# Substitutions in a nanobody directed at a DjlA N-terminal domain-containing protein

The target is the co-chaperone DjlA N-terminal domain-containing protein from Campylobacterota.

Target sequence: MEKKIKESVGTLLAHIIKVDHRDIEKEAPLFCKIMGQDFDCSPEEAKAFLYKIKDEEYDLDRHIEIINQALCDDKLSKFHLLEQLNHIIYSDDISEEDYKIFEDIKNKLFECDK

Starting nanobody, numbered sequentially rather than by an antibody scheme: QVQLQESGGGLVQPGGSLRLSCAASGFTYSSYAMSWVRQAPGEGREWVSDITGFGNGTLYADSVKGRFTIARDNVKNTLYLLMDSLKSDDTAVYYCARIGGGLKHFRRRYDHWGQGTQVTVSS

The two are predicted to dock like this:
């Protein structure tokens, strides 16, 4: 299950770094730590993914849907994902866009609980 | 040195309310998700509620949902549990716990605990 959503979780985390125009080199250590701890991802693999995703087009809503389908009844895993997002968001100066992105992701992740 | 100290427990009638507090020190409080866990006499520990480090996400056990509210004040380094509509089944020692290990394999891991505060709901 966890490996199934690895790419989608990585994309959500990288999305925060990309849209808020953060310094990827500054954020990469924390990103790699999160991916390594939760998905057995090597630091080299995680960093390569982060640099790859910065130049790609991706569908964030599709990735959220993949996570929802995998974690639908697993509120604890969804809670821990929110905490991962918070670690990235609060690692640097926080913008109003950061609050909006977090709330949007949170609302979409917990829609399955309706 | 990480320290967690609960307070606010006591004896209360069924249907009553209590507010528990947990004073945290010795670590960067806002960097950690926090939990309330309770233990009834002769039983194992039962998870009650979680709150994210910045307070923007919460979870509740089904047994307390709608009656209990978890909150935190990151300026005062304090965790709260507001308990309403208390029942005899809520009688337990209530522990404040720090969720450690970050997001390791999407599991709760408590790396520090307080000493607990007794809540007794009795008619």
């Amino acid at each position: 299950m966890e490996k199934k959503i690895k790419e989608s979780v990585g994309t959500l985390l990288a999305h925060i770094i990309k849209v808020d125009h953060r310094d990827i080199e500054k954020e990469a250590p924390l990103f790699c730590k999160i991916m390594g701890q939760d998905f057995d991802c090597s630091p080299e693999e995680a960093k390569a993914f982060l640099y790859k995703i910065k130049d790609e087009e991706y569908d964030l809503d599709r990735h959220i849907e993949i996570i929802n389908q995998a974690l639908c009844d697993d509120k604890l895993s969804k809670f821990h994902l929110l905490e991962q997002l918070n670690h990235i968001i609060y690692s640097d100066d926080i913008s109003e866009e950061d609050y909006k992105i977090f709330e949007d992701i949170k609302n979409k992740l917990f829609e399955c609980d309706k | 040195q990480v320290q967690l100290q609960e307070s606010g427990g006591g004896l209360v009638q069924p249907g009553g309310s209590l507010r528990l507090s947990c004073a945290a020190s010795g670590f960067t409080y806002s960097s950690y998700a926090m939990s309330w866990v309770r233990q009834a006499p002769g039983e194992g520990r039962e998870w009650v509620s979680d709150i994210t480090g910045f307070g923007n996400g919460t979870l509740y056990a089904d047994s307390v949902k709608g009656r209990f509210t978890i909150a935190r004040d990151n300026v005062k380094n304090t965790l709260y549990l507001l308990m309403d509509s208390l029942k005899s089944d809520d009688t337990a020692v209530y522990y404040c716990a720090r969720i450690g290990g970050g997001l390791k394999h999407f599991r709760r891991r408590y790396d520090h605990w307080g000493q607990g505060t007794q809540v007794t709901v009795s008619s």

Nothing here has been measured, and all structures and effects on binding are a model's predictions.

(1) Leu59Phe, in CDR2 of the nanobody, makes the modelled interaction much weaker. Leu59 lies against Lys75, Phe79 and Phe110 of the target, whereas the variant cannot be placed with confidence. Both side chains are hydrophobic, so the likely difficulty is shape: a larger, rigid ring may not fit where the branched leucine does. The starting design remains the current lead.

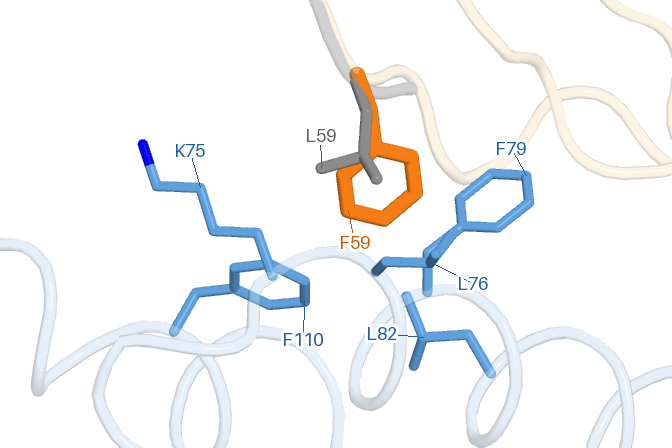
Leu59Phe is overlaid on the starting pose, with the old side chain in gray, the new one in orange, and target Lys75, Leu76, Phe79, Leu82 and Phe110 in blue. Each close-up shows one of several predicted models, with close polar atoms joined by dashes; the text follows the consensus of the predictions, so the two can differ.

(2) The CDR2 substitution Thr52Val gives a design that is inferior by the score. Thr52 rests on target Phe79, and no reliable binding arrangement emerges with valine. The two residues are nearly the same size, but valine has a methyl group in place of the hydroxyl. This suggests that the hydroxyl matters, perhaps for the shape of the loop, and threonine is retained.

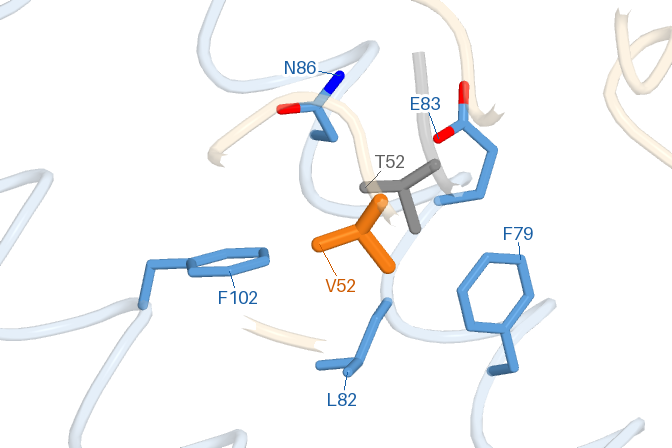
Thr52Val is shown with target Phe79, Leu82, Glu83, Asn86 and Phe102.

(3) With Gly53Ser/Gly101Leu, in CDR2 and CDR3 respectively, the modelled interaction gets stronger. Gly53 forms a backbone hydrogen bond to target Glu83; serine keeps it and adds a side-chain hydrogen bond to the same residue, a natural pairing of hydroxyl and carboxylate. Gly101 has no steady contact, while Leu101 grazes target Gln37 and His87. The added hydrogen bond is a plausible contributor, but the gain cannot be assigned to either substitution alone. This design becomes the current lead.

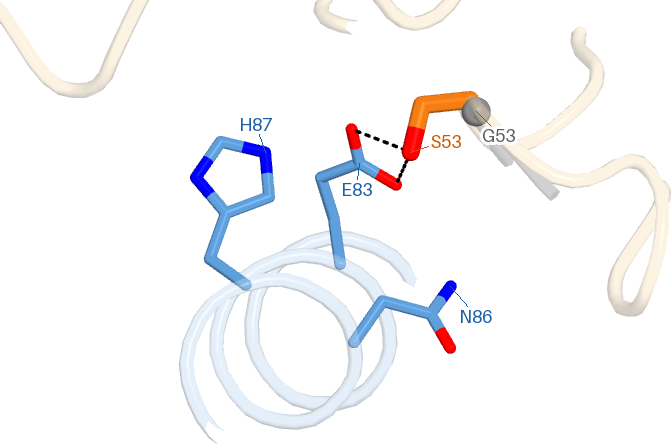
Gly53Ser is shown with target Glu83, Asn86 and His87.

(4) Thr58Val, in CDR2, leaves the modelled interaction essentially unchanged. Neither threonine nor valine makes a lasting contact with the target here, which may be why an exchange that is costly at position 52 is tolerated at 58. The current lead keeps Thr58.

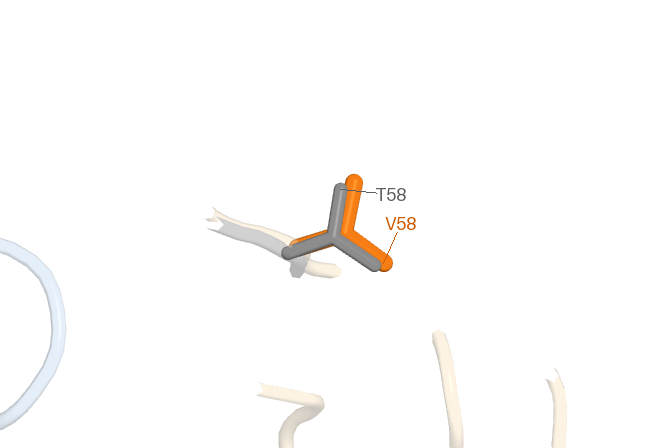
Thr58Val is shown with no target residue near enough to be drawn.

(5) The design carrying Phe106Arg in CDR3 is far inferior by the score and is set aside. In the current lead, the nanobody's Phe106 sits against target Met1, Asp38, Ser77 and His80; with arginine, the geometry of the complex is uncertain. Although Asp38 could in principle pair with a positive charge, a flexible, charged side chain appears to be a poor replacement for the aromatic ring.

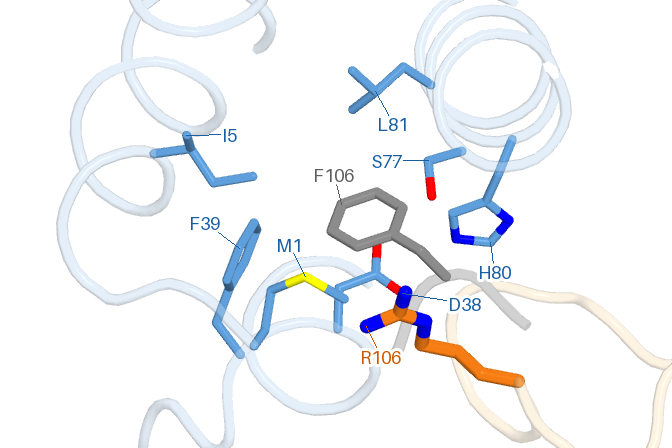
Phe106Arg is superimposed on the earlier design's pose, among target residues including Met1, Asp38, Ser77 and His80.

(6) Gly57Arg, in CDR2, weakens the modelled interaction sharply. Gly57 only brushes target Phe79, and the model finds no convincing placement for the variant. A long, positive side chain may be crowded here, or repelled by the nearby target Lys106. The current lead is unchanged.

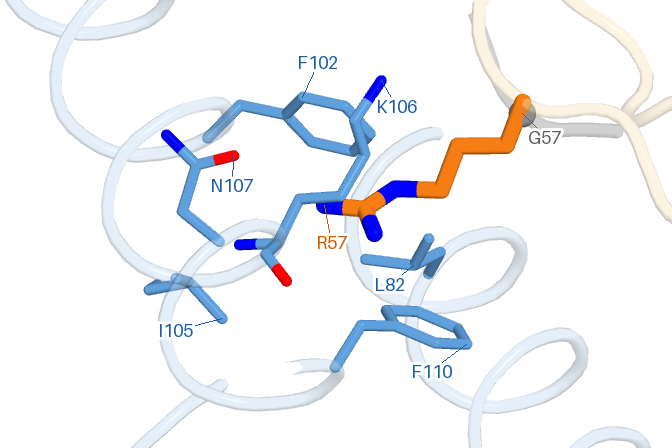
Gly57Arg is overlaid on the earlier design's pose, with target residues including Leu82, Phe102, Lys106 and Phe110.

(7) Asp50Tyr, also in CDR2, is far inferior by the score. Asp50 is one of several nanobody residues gathered around target Phe79, and the tyrosine design has no well-defined bound position. The space beside that ring probably accommodates a short side chain more readily than a bulky aromatic one, although the lost charge could also matter. Asp50 stays.

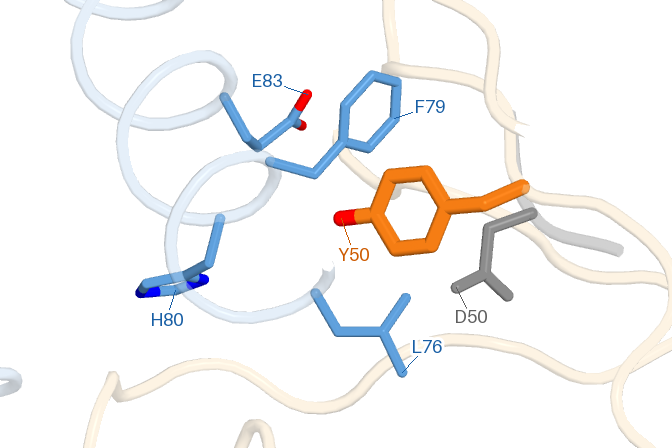
Asp50Tyr is shown with target Leu76, Phe79, His80 and Glu83.

(8) When Leu59Phe is applied to the lead containing Ser53 and Leu101, the modelled interaction again becomes much weaker. Here Leu59 contacts target Lys75 and Phe79, and the variant once more lacks a dependable pose. The two substitutions elsewhere do not seem to relieve the presumed mismatch in shape, and leucine is kept.

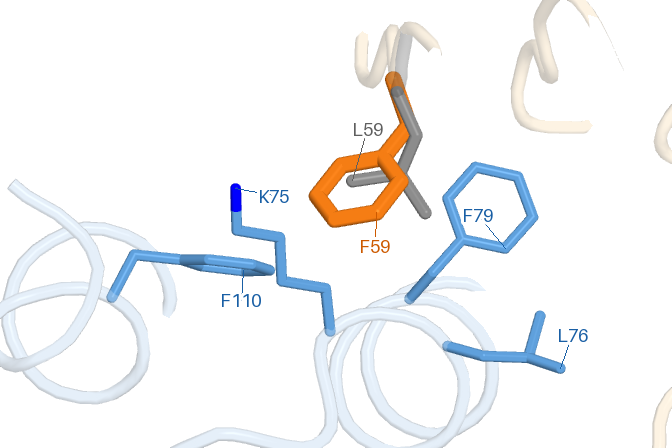
Leu59Phe is laid over the earlier design's pose, beside target Lys75, Leu76, Phe79 and Phe110.

(9) Gly57Ala yields a design that is superior by the score. Where glycine lightly touches only target Phe79, alanine also reaches the edges of target Leu82, Phe102 and Lys106. In CDR3, Lys104 gains a contact with target Gln37, while Phe106 loses its contact with target Met1. Taken with the arginine result, this suggests a small, largely hydrophobic space that admits a methyl group but not a long, charged chain. Alanine may also steady the loop, and it is carried forward in the current lead.

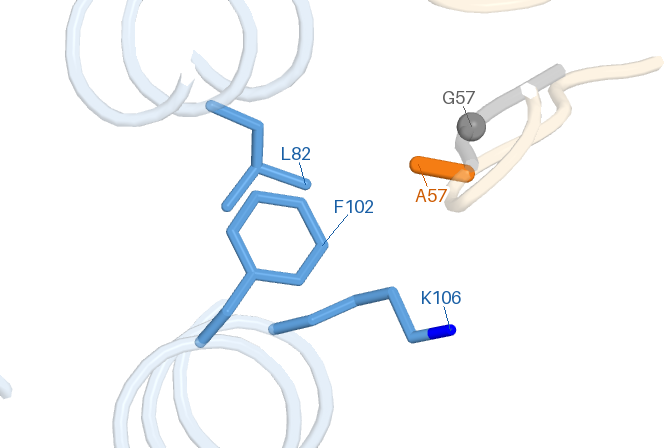
Gly57Ala is shown with target Leu82, Phe102 and Lys106.

(10) Leu59Phe, now made alongside Ala57, is far inferior by the score. This time the contacts can be compared directly: leucine lies against target Lys75, Leu76 and Phe79, whereas phenylalanine keeps Phe79, picks up Phe110 and gives up the other two. Elsewhere, nanobody Ile99 comes to rest on target Phe79, and nanobody Lys104 loses target Gln37. The new contacts apparently do not compensate for the loss of leucine's fit, and the substitution is not adopted.

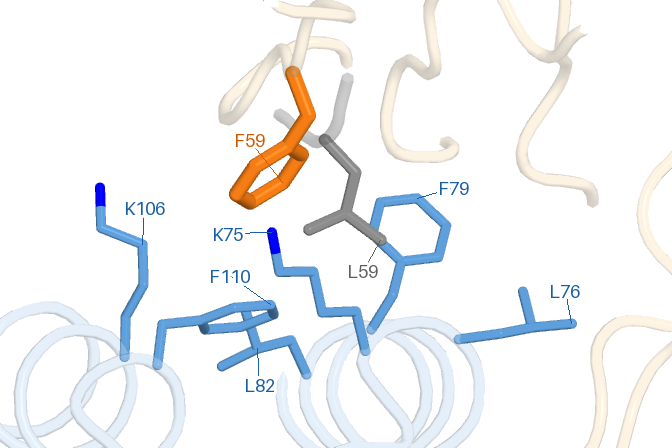
Leu59Phe is shown with target Lys75, Leu76, Phe79, Leu82, Lys106 and Phe110.

(11) The modelled interaction becomes much weaker with Thr52Arg. The compact threonine adjoins target Phe79, while the arginine design cannot be positioned reliably. Target Glu83 is nearby, but any attraction to it is presumably outweighed by the difficulty of housing so long a side chain. Together with the valine result, this points to a preference for a residue that is both small and polar, and the current lead keeps Thr52.

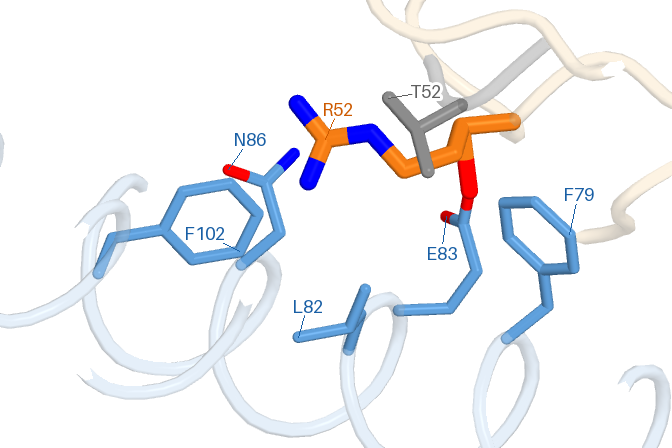
Thr52Arg is shown with target Phe79, Leu82, Glu83, Asn86 and Phe102.

(12) Phe54Arg, in CDR2, strengthens the modelled interaction, and the design becomes the current lead. Both residues lie against target Asn86 and Tyr90, and the only contact change elsewhere is the loss of the one between nanobody Lys104 and target Gln37. The contacts therefore do not explain the gain. One possibility is that arginine's long chain still covers the tyrosine ring, while its charged end suits the surrounding water and a target that is acidic overall.

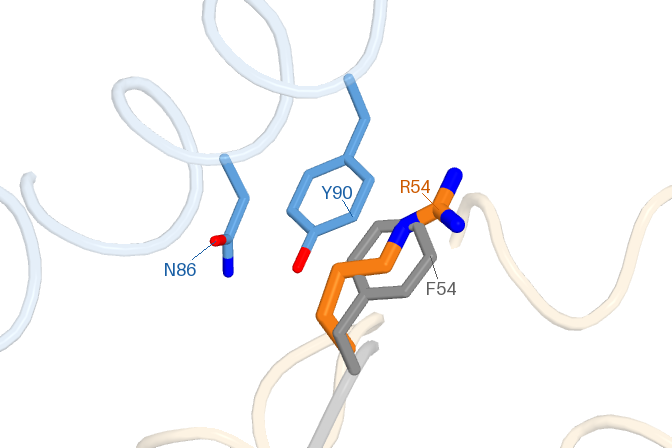
Phe54Arg is shown with target Asn86 and Tyr90.

(13) By the score, Ser53Leu is far inferior to the current lead. Ser53 holds target Glu83 through both backbone and side-chain hydrogen bonds, and no trustworthy complex is obtained with leucine. The substitution removes the hydroxyl and would put a larger, nonpolar group beside a carboxylate, either of which could account for the loss. Serine is retained.

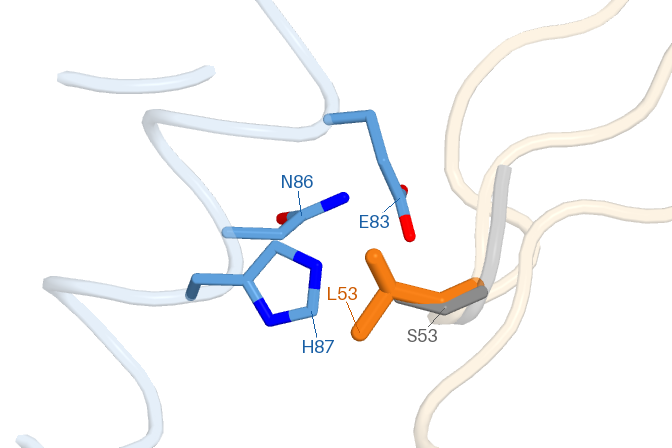
Ser53Leu is superimposed on the earlier design's pose, with target Glu83, Asn86 and His87.

(14) Arg54Lys is about level with the current lead by the score. Lysine makes the same contacts as arginine, with target Asn86 and Tyr90. The guanidinium group thus seems dispensable when another long, positively charged side chain takes its place. With no clear gain, Arg54 stays.

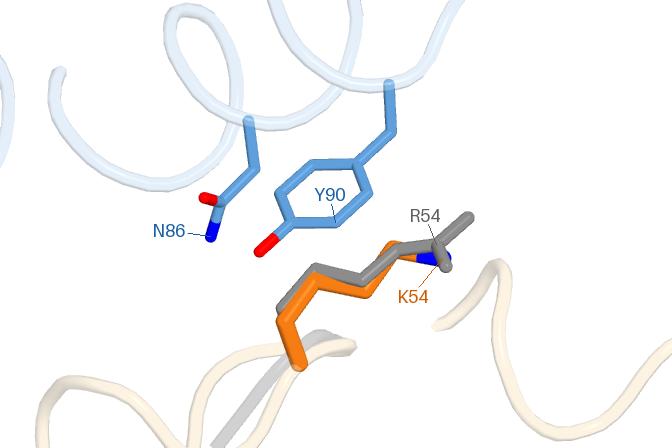
Arg54Lys is shown with target Asn86 and Tyr90.

(15) Arg54Ser leads to a much weaker modelled interaction and is not carried forward. Arginine spans target Asn86 and Tyr90, but with serine the model does not settle on a bound arrangement. Phenylalanine, arginine and lysine all reach those two residues, so serine is probably too short to provide the same packing surface.

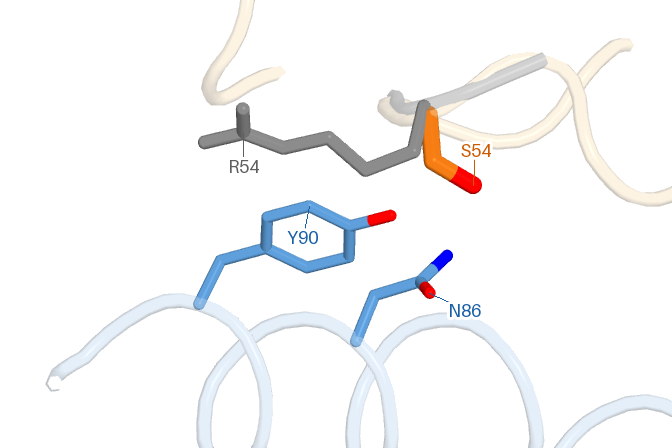
Arg54Ser is overlaid on the earlier design's pose, beside target Asn86 and Tyr90.

(16) The double substitution Ser53Gly/Ile99Thr, spanning CDR2 and CDR3, is far inferior by the score. In the current lead, Ser53 hydrogen-bonds to target Glu83 and Ile99 makes marginal contact with target Phe79; the variant's placement is too uncertain for its contacts to be read. Glycine lacks the hydroxyl that bonds to Glu83, and threonine makes position 99 smaller and more polar. The result is consistent with a useful role for Ser53 but does not isolate it, and neither substitution is kept.

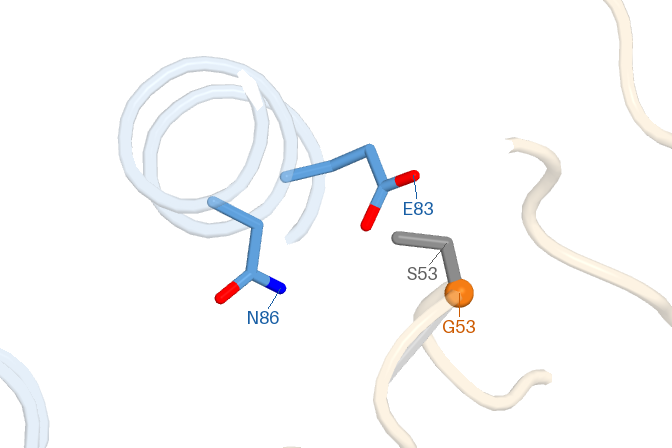
Ser53Gly is laid over the earlier design's pose, with target Glu83 and Asn86.

(17) Gly100Pro, in CDR3, makes the modelled interaction stronger. Neither residue touches the target consistently, so direct contacts offer no explanation. Proline restricts the backbone far more than glycine does and may hold the loop in a shape suited to the target. This design becomes the current lead.

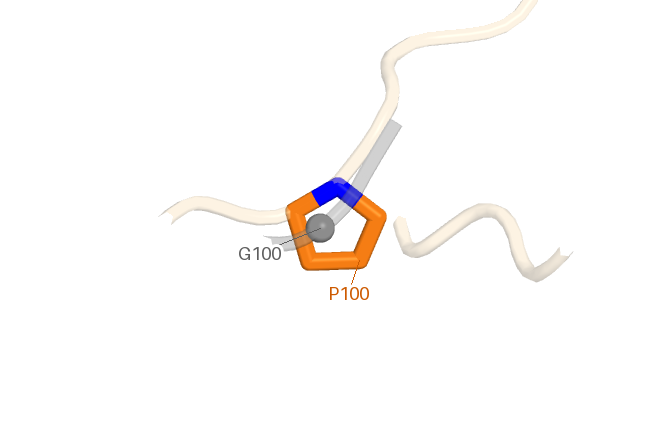
Gly100Pro is shown with no target residue close enough to appear.

(18) With His105Arg, also in CDR3, the modelled interaction is far weaker, and the current lead stands. His105 only skims target Ser77 and His80, yet the arginine design has no clear pose on the target. Such light contacts do not readily explain so large a loss. The longer, charged side chain may crowd the target surface or disturb the loop.

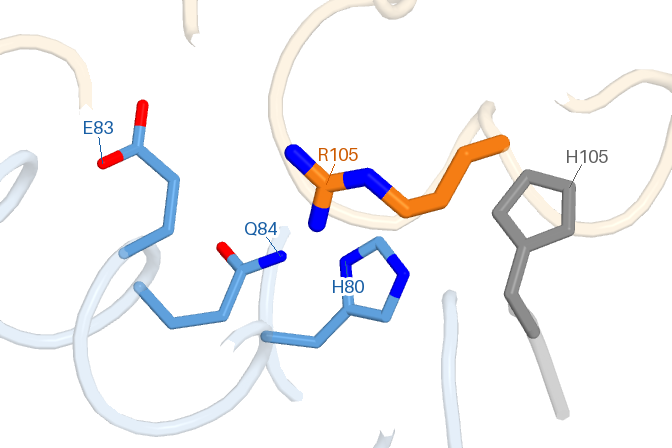
His105Arg is superimposed on the earlier design's pose, with target His80, Glu83 and Gln84.

The best of the series is design 17, which differs from the start by Gly53Ser/Phe54Arg/Gly57Ala/Gly100Pro/Gly101Leu. It is far superior to the starting design by the score, and its interface is predicted with confidence.

Final nanobody sequence: QVQLQESGGGLVQPGGSLRLSCAASGFTYSSYAMSWVRQAPGEGREWVSDITSRGNATLYADSVKGRFTIARDNVKNTLYLLMDSLKSDDTAVYYCARIPLGLKHFRRRYDHWGQGTQVTVSS

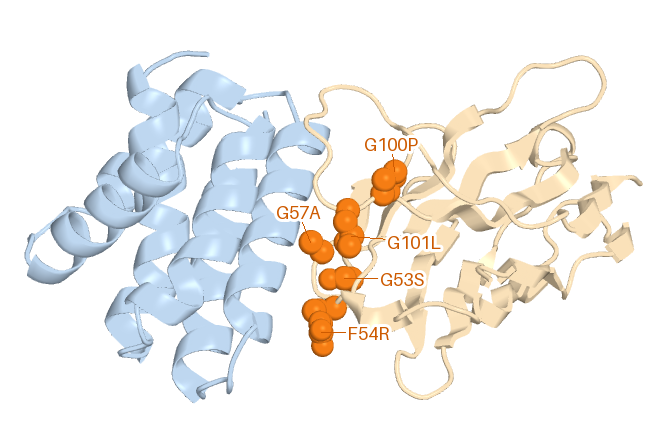
The whole final complex is shown with the target in pale blue, the nanobody in pale orange, and the side chains that differ from the start as orange spheres.

The predictions favor a binder that covers the target helix bearing Phe79, Glu83, Asn86 and Tyr90, mainly through CDR2. In the final design, nanobody Ala33, Asp50, Thr52 and Leu59 surround target Phe79, with Leu59 also reaching target Lys75 and Phe110. Ser53 bonds to target Glu83, and Arg54 lies along target Asn86 and Tyr90. Nanobody Asn56 hydrogen-bonds to target Asn86, makes a backbone hydrogen bond with target Lys106 and rests on target Phe102. From CDR3, Lys104 meets target Asp38 and Arg108 meets target Leu76. Nanobody positions 33, 56, 104 and 108 are not varied, so their preferences remain untested.

Among the side chains compared, the model prefers a close fit around target Phe79: a short aspartate at nanobody position 50, a small, polar threonine at 52, alanine at 57 and a branched, aliphatic leucine at 59. It favors a small hydrogen-bond donor at 53 and a long, positive side chain at 54, where arginine and lysine serve about equally. In CDR3 it favors proline at 100, probably for loop shape, while Leu101 is supported only in combination with Ser53. His105 and Phe106 are preferred over arginine, even though neither is among the main contacts of the final design.

The predictions argue against aromatic bulk at nanobody positions 50 and 59, valine at 52, leucine at 53, a side chain as short as serine at 54, and arginine at 52, 57, 105 or 106. Despite the target's acidic residues, added positive charge is favored only at position 54 among those tried, where the new side chain preserves the existing packing.